Researcher: The target is a DUF6683 family protein from Halomonas desiderata: MASQFDELLRYNQMDPTDLADALTAYTVVMWLVANDRLDGQSDPARLKAVSEQIGPQFRAAPELRSLSPEQRAAEYERVAAMSLYGIAAYTAFEQKGDRSAKAELQAAAQESMQRVGWDLAALDITHRGFKPRR

The starting nanobody, numbered sequentially, is: EVQLVESGGGLVQAGGSLRLSCVASGIIVSKNTMAWYRQPPGNERDWVATIYQDSTIYADSVKGRFTVSRDNAKNTLYLQMNSLEPEDTATYYCWDLKNKIWGQGTLVTVSS

Structure prediction before any mutation:
């Protein structure tokens, strides 16, 4: 059975066998959740720009390069699960009007990215990738 | 104006199948994040599935039995429901995330 996350990656012309692409897609999903942007399609040119901006950083990261094949597969599954959960939970909380639960989800998305140096609330996705929000 | 109209509900015996339709106007189904929900009699609405960029995420209770699809030419979202059980009895709604709008729902009754 093909992973639902694999389909998401292929839709965006990303490689489901590439952990860097998986991490890129996860980062974008967290940004969409944190900024209330899950309501429409992403611009392919902007997603490509983000991939070109941050993908090489993931591929070069020593902590990712040192993973065994088993560890890489586990990380992929964790990233996939977190991405799909974020999408499903966001839409459920929006449907219910559960602002408190949505805010907690958004805070969790923000916190997970700040540990790697990214303030999702301060960034926009542009034709040149992530840029500081004006 | 945005409208969503569900149809295809009815009475079906356990183990049976139904295909629900959600015809949209005022939005483009292929571009929007959309979802199916259901409201069992006397209960809160439950999430069934969300479609995002042609990837569909399902609630555990329906995974493997229900399938979401789109027909972009008809601007229609579908829910194919197989192996129906009495617990699937509910009014089914489609929902559009961008406009936060519901259809009027279609009743599915699964008899034992």
């Amino acid at each position: 059975m093909a992973s639902q996350f694999d389909e998401l990656l292929r839709y965006n012309q990303m490689d489901p066998t590439d952990l860097a692409d998986a991490l890129t897609a996860y980062t974008v999903v967290m940004w969409l959740v944190a900024n209330d942007r899950l309501d429409g399609q992403s611009d392919p040119a902007r997603l490509k720009a983000v991939s070109e901006q941050i993908g090489p950083q993931f591929r070069a990261a020593p902590e990712l390069r040192s993973l065994s094949p088993e560890q890489r597969a586990a990380e992929y599954e964790r990233v996939a699960a977190m991405s799909l959960y974020g999408i499903a939970a966001y839409t459920a909380f929006e449907q219910k009007g559960d602002r408190s639960a949505k805010a907690e989800l958004q805070a969790a998305a923000q916190e997970s990215m700040q540990r790697v140096g990214w303030d999702l609330a301060a960034l926009d996705i542009t034709h040149r990738g992530f840029k500081p929000r004006r | 104006e945005v409208q969503l109209v569900e149809s295809g509900g009815g009475l079906v015996q356990a183990g049976g199948s139904l295909r629900l339709s959600c015809v949209a106007s005022g939005i483009i189904v292929s571009k929007n994040t959309m979802a199916w929900y259901r409201q069992p009699p006397g209960n809160e609405r439950d999430w069934v599935a969300t479609i995002y960029q042609d990837s569909t995420i399902y609630a555990d209770s329906v995974k493997g039995r229900f399938t979401v699809s789109r027909d972009n030419a008809k601007n229609t979202l579908y829910l194919q429901m197989n192996s129906l059980e009495p617990e699937d009895t509910a009014t089914y709604y489609c929902w559009d995330l961008k406009n936060k709008i519901w259809g009027q729902g279609t009743l599915v009754t699964v008899s034992s």

Modeller: All structures and binding effects here are predicted; none are measured.

Researcher: What do S30G, T50S and L97P do to the nanobody?

Modeller: Together they score far below the starting design, with no reliable pose. T50 originally hydrogen-bonds to target T91, and L97 in CDR3 lies against target L38, D39, Y90 and E94. Proline may distort that loop, but its effect isn't isolated.

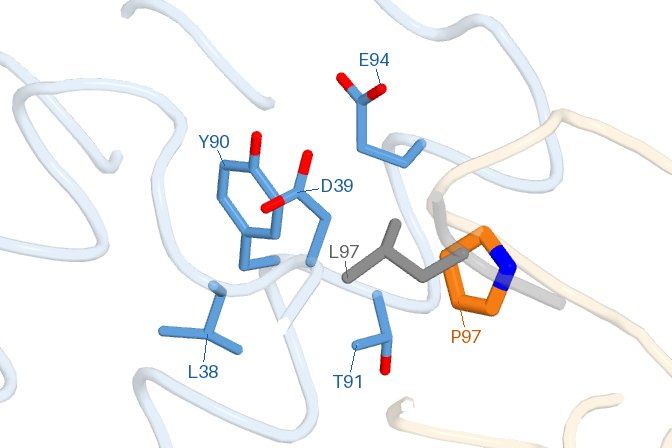
L97P overlaid on the earlier pose near target L38, Y90 and E94, with the old side chain gray, the new orange and target residues blue. The close-ups each come from a single predicted structure, whose polar contacts are dashed; only those that persist from model to model count as bonds in the text.

Researcher: What about K31T, D54N and S55A?

Modeller: This variant is predicted to bind far better and becomes the parent sequence. In CDR2, D54 only rests on target Y11, whereas N54 also contacts target E7 and hydrogen-bonds to the backbone of target E7 and L8. Removing a negative charge beside a glutamate plausibly helps. A55 gives up serine's hydrogen bond to target Q4 but nestles against it and target L8. Position 31 keeps touching target Q41.

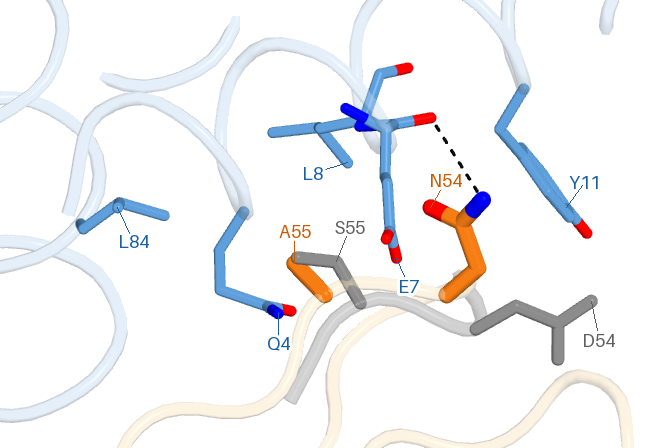
D54N and S55A beside target Q4, E7, L8 and Y11.

Researcher: And S30G, Y52R and T56W?

Modeller: The predicted effect is strongly negative, and the pose becomes uncertain. In the parent sequence, Y52 covers target L8, L38 and I87, a hydrophobic patch that probably suits arginine poorly. T56 hydrogen-bonds to target Q4, while S30 merely grazes target Y11.

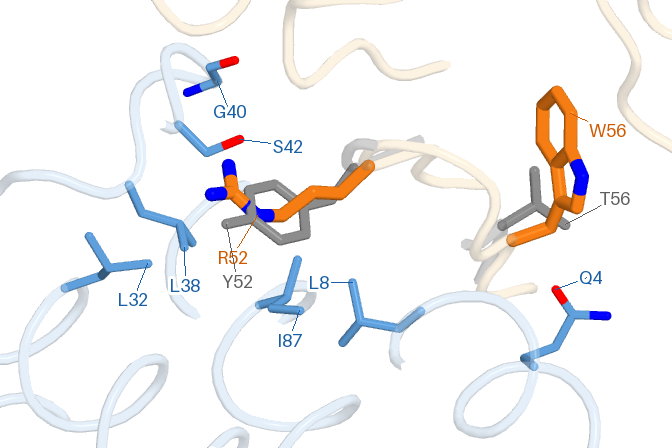
Y52R and T56W near target Q4, L8, L38 and I87.

Researcher: How do T56K, I57Y and K98L fare?

Modeller: They score far below the parent sequence, without a dependable pose. I57 in CDR2 sits against target L84, I87 and A88, where tyrosine may be too bulky. K98L also removes a positive charge beside target D39.

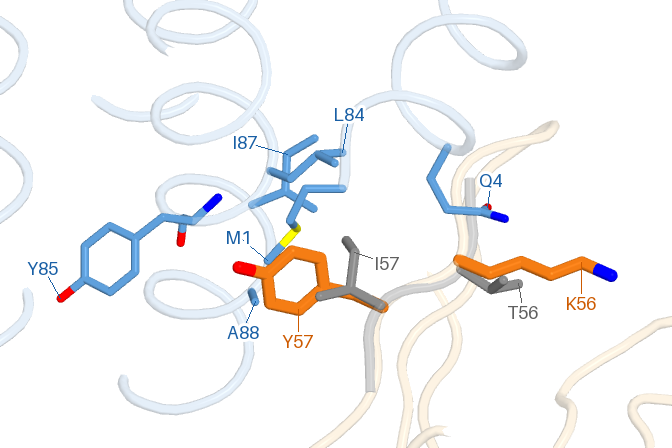
I57Y and T56K overlaid on the earlier pose near target Q4, L84, I87 and A88.

Researcher: Suppose we take Y52I, I57W and L97G?

Modeller: That combination is predicted to be very harmful, and no clear pose emerges. All three original residues meet hydrophobic target surface. Shrinking 52 and 97 could leave gaps, while tryptophan could crowd position 57.

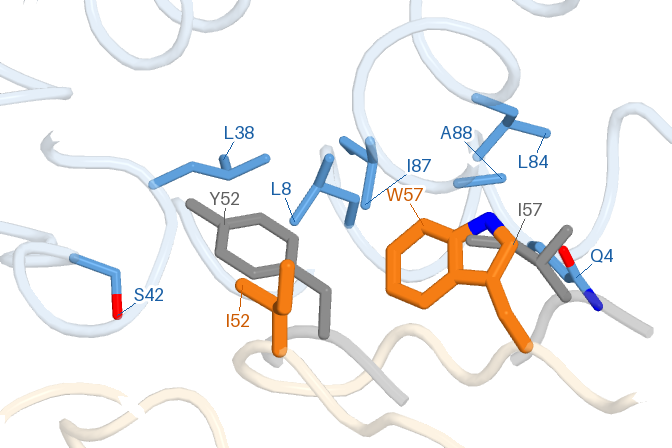
Y52I and I57W near target L8, L38, L84 and I87.

Researcher: What does T56V do alone?

Modeller: It scores above the parent sequence and is carried forward. Valine loses the side-chain hydrogen bond to target Q4 but keeps the backbone one, so the hydroxyl seems dispensable. Target T91 gains contact with binder W95 and loses hydrogen bonds to binder Y37 and T50. These shifts don't clearly explain the gain.

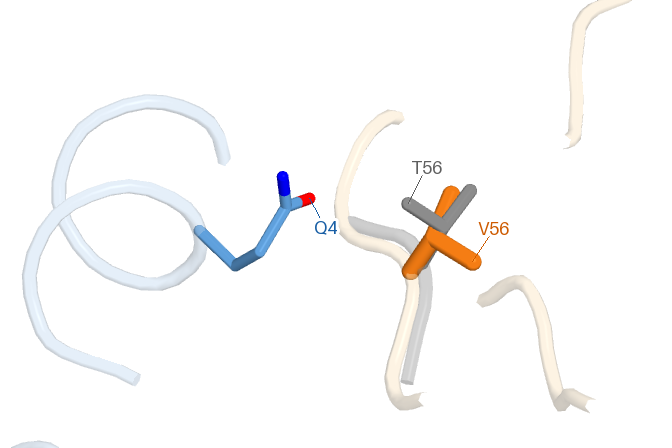
T56V beside target Q4.

Researcher: What happens with A55N, I57V and W95K?

Modeller: The variant is predicted to bind far worse, in a different pose. N55 and V57 move to the region around target W118. In CDR3, W95 lies against target T91, E94 and Q95, whereas K95 finds no lasting partner. Losing that broad ring may unseat the binder, though the changes can't be separated.

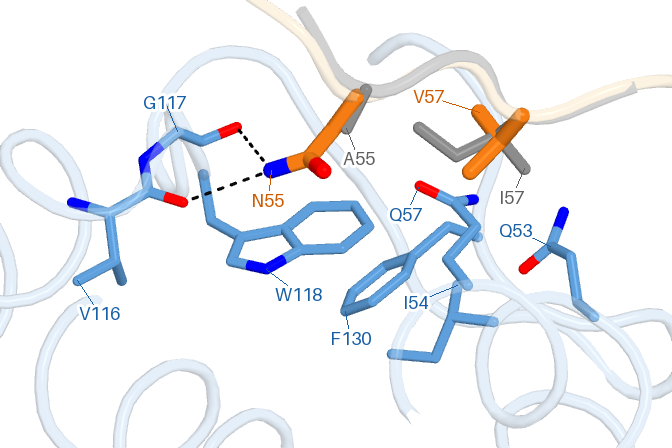
I57V and A55N near target V116, G117 and W118, with the old binder overlaid on the new pose.

Researcher: In CDR1, what about S30R, T31K and N32H?

Modeller: They score about level with the parent sequence, which stays. K31 and neighbouring T33 gain backbone hydrogen bonds to target Q41 and D39, respectively, while R30 and H32 only brush the surface. The added contacts bring no evident benefit.

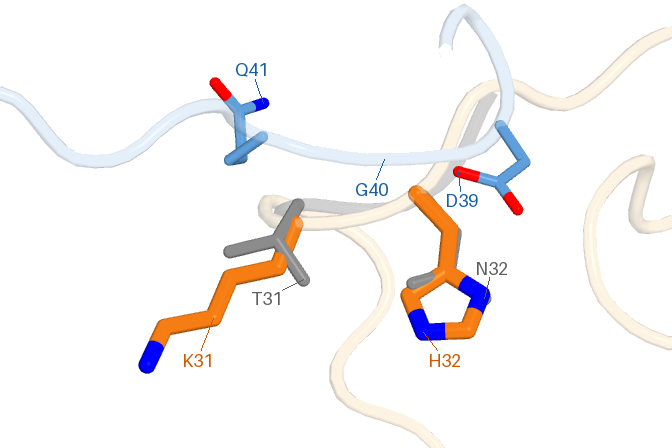
T31K and N32H beside target D39, G40 and Q41.

Researcher: And Q53G by itself?

Modeller: Its predicted effect is negative. Q53 in CDR2 rests on target L8 and Y11 and hydrogen-bonds to target N12; glycine hardly reaches Y11. Glutamine's length and polar tip both appear useful.

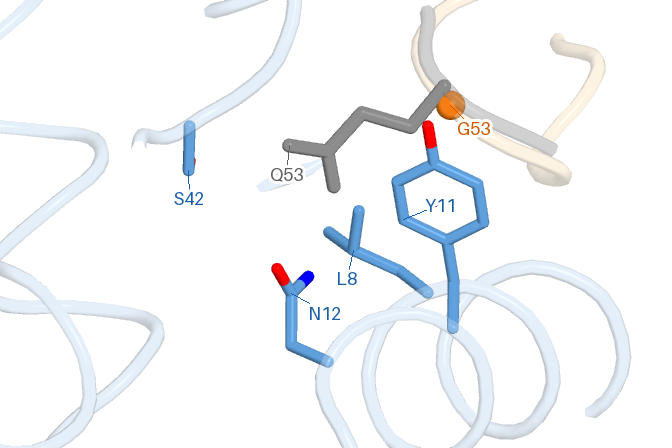
Q53G near target L8, Y11 and N12.

Researcher: How about S30G, Y52L, A55T and K98E?

Modeller: This variant falls far below the parent sequence in score and has no trustworthy pose. It removes the Y52 ring, enlarges A55 beside target Q4 and L8, and puts a negative charge where K98 meets target D39. Any of these could contribute.

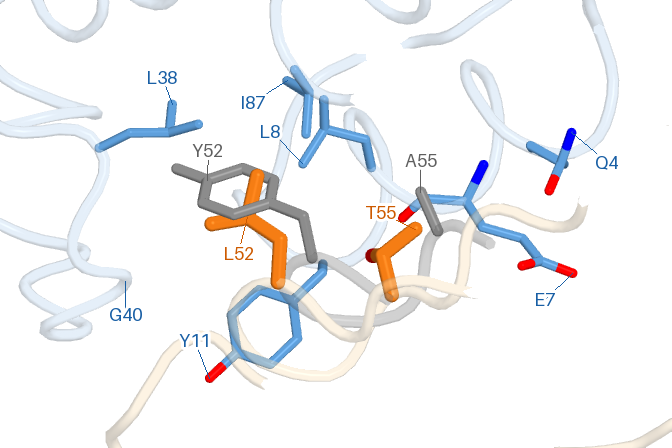
A55T and Y52L near target Q4, L8, L38 and I87.

Researcher: What does N32D do?

Modeller: It is predicted to be harmless but no help, so it isn't kept. N32 only skims target G40, and aspartate makes no persistent contact.

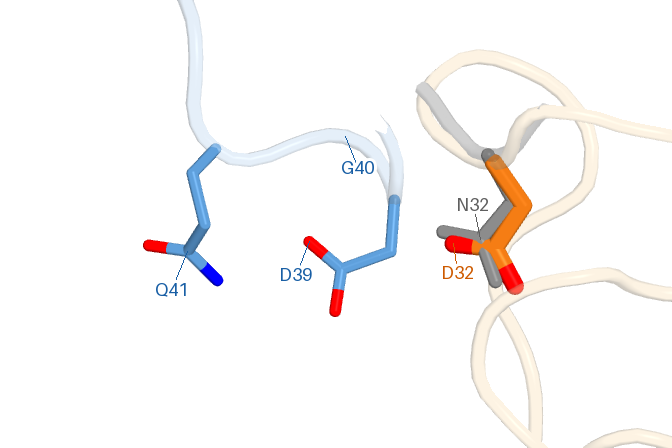
N32D near target D39, G40 and Q41.

Researcher: What of T31V, Q53L and N54S?

Modeller: Together they are predicted to bind worse. V31 settles against target Q41, and S54 still hydrogen-bonds to the target backbone. L53 keeps contact with target L8 and Y11 but cannot hydrogen-bond to target N12. That loss fits the glycine result, without being proven the cause.

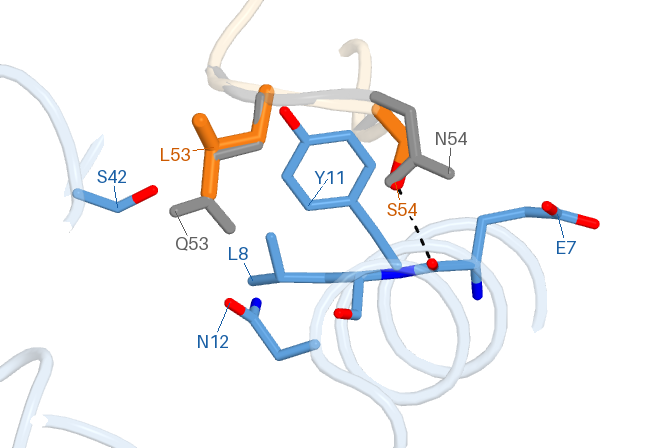
N54S and Q53L beside target E7, L8, Y11 and N12.

Researcher: And T31I, N32D, V56G and I57V?

Modeller: These score above the parent sequence, and all four are kept. D32 now contacts target Q41 and hydrogen-bonds to target S42, while I31 has no stable contact. G56 retains the backbone bond to target Q4. The smaller V57 leaves target I87, keeps target L84 and A88, and adds target M1 and Y85. Binder T50 also gains contact with target A88, suggesting closer seating. N32D alone is neutral and I57V appears in an earlier low-scoring variant, so context seems to matter.

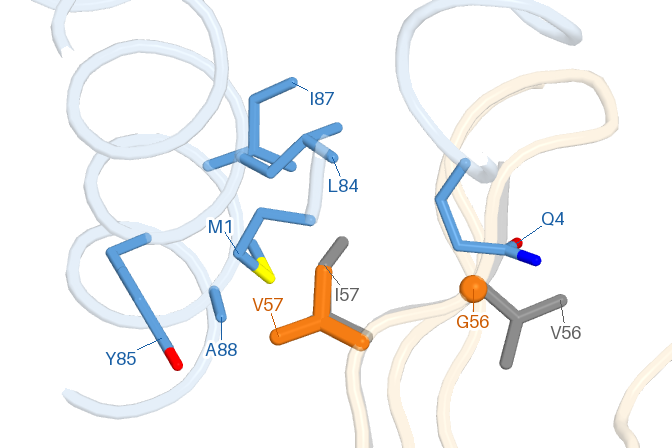
I57V and V56G near target M1, Q4, L84, Y85 and A88.

Researcher: What follows from S30L, N54H, V57I and L97Y?

Modeller: The set is predicted to be very harmful. H54 loses the hydrogen bond to target E7, and I57 no longer touches target M1 or Y85. Y97 abandons leucine's site around target L38 and Y90 for target T91. L30 has no regular partner. The larger side chains may disturb the fit in several places.

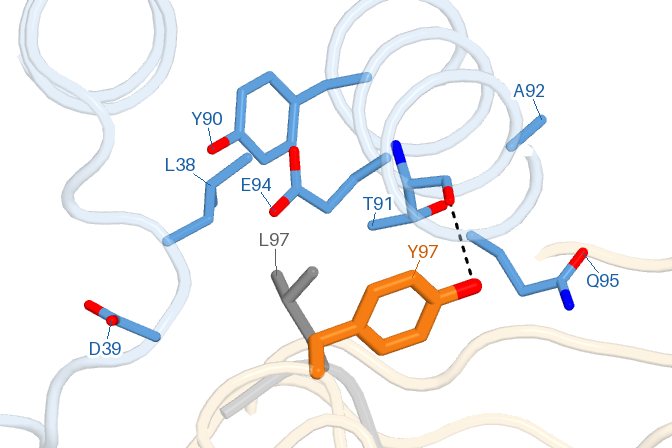
L97Y near target L38, Y90, T91 and E94.

Researcher: And V57F alone?

Modeller: It scores far below the parent sequence. Phenylalanine contacts target L84 and I87 but loses target M1, Y85 and A88, and binder T50 loses target A88 too. The ring probably props the surfaces apart, consistent with the variants carrying tyrosine or tryptophan here.

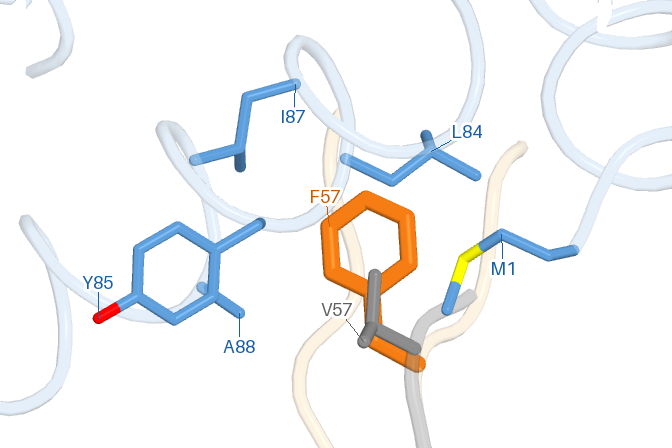
V57F near target M1, L84, Y85, I87 and A88.

Researcher: What about S30L, Y52G and N54Q?

Modeller: The predicted effect is strongly negative, with no convincing pose. Glycine removes the ring covering target L8, L38 and I87, and the longer glutamine may misplace the amide that bonds to target E7.

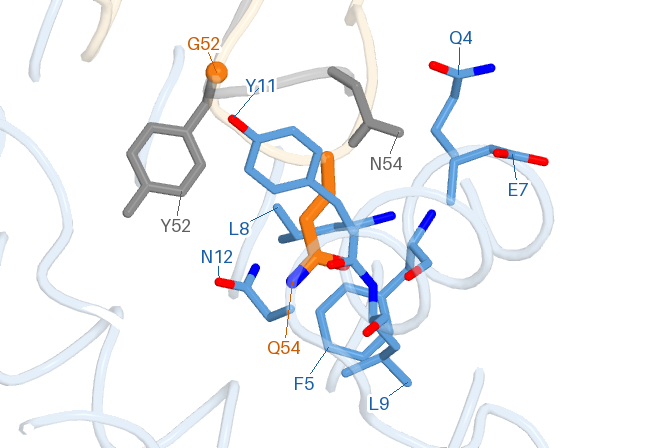
N54Q and Y52G overlaid on the earlier pose near target E7, L8 and Y11.

Researcher: Which design comes out best overall?

Modeller: The one carrying K31I, N32D, D54N, S55A, T56G and I57V. It is predicted to bind far better than the start, with a confidently modelled interface: EVQLVESGGGLVQAGGSLRLSCVASGIIVSIDTMAWYRQPPGNERDWVATIYQNAGVYADSVKGRFTVSRDNAKNTLYLQMNSLEPEDTATYYCWDLKNKIWGQGTLVTVSS

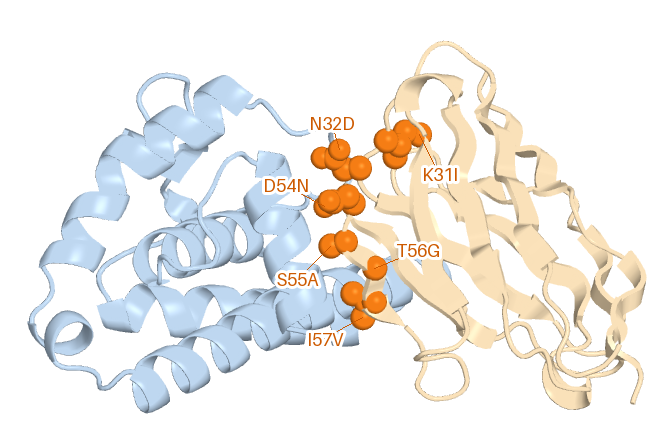
The final complex, with the target pale blue, the binder pale orange and changed side chains as orange spheres.

Researcher: What does this target want from a binder?

Modeller: The predictions favor a close-fitting CDR2: tyrosine at 52 over target L8, L38 and I87, glutamine at 53 reaching target N12, and neutral asparagine at 54 beside target E7. Small residues suit 55 and 56, with the backbone of 56 bonding to target Q4. Position 57 suits a compact hydrophobic side chain against target L84 and A88.

In CDR3, they favor keeping W95 and L97 against the target helix spanning Y90 to Q95, and K98 and K100 beside the acidic target D39 and E94. CDR1 is more tolerant, with D32 able to bond to target S42.

The clearest things to avoid are an aromatic ring at 57 and removing the side chain at 53. Replacing Y52, W95 or L97 also looks risky, although that evidence comes only from combined changes.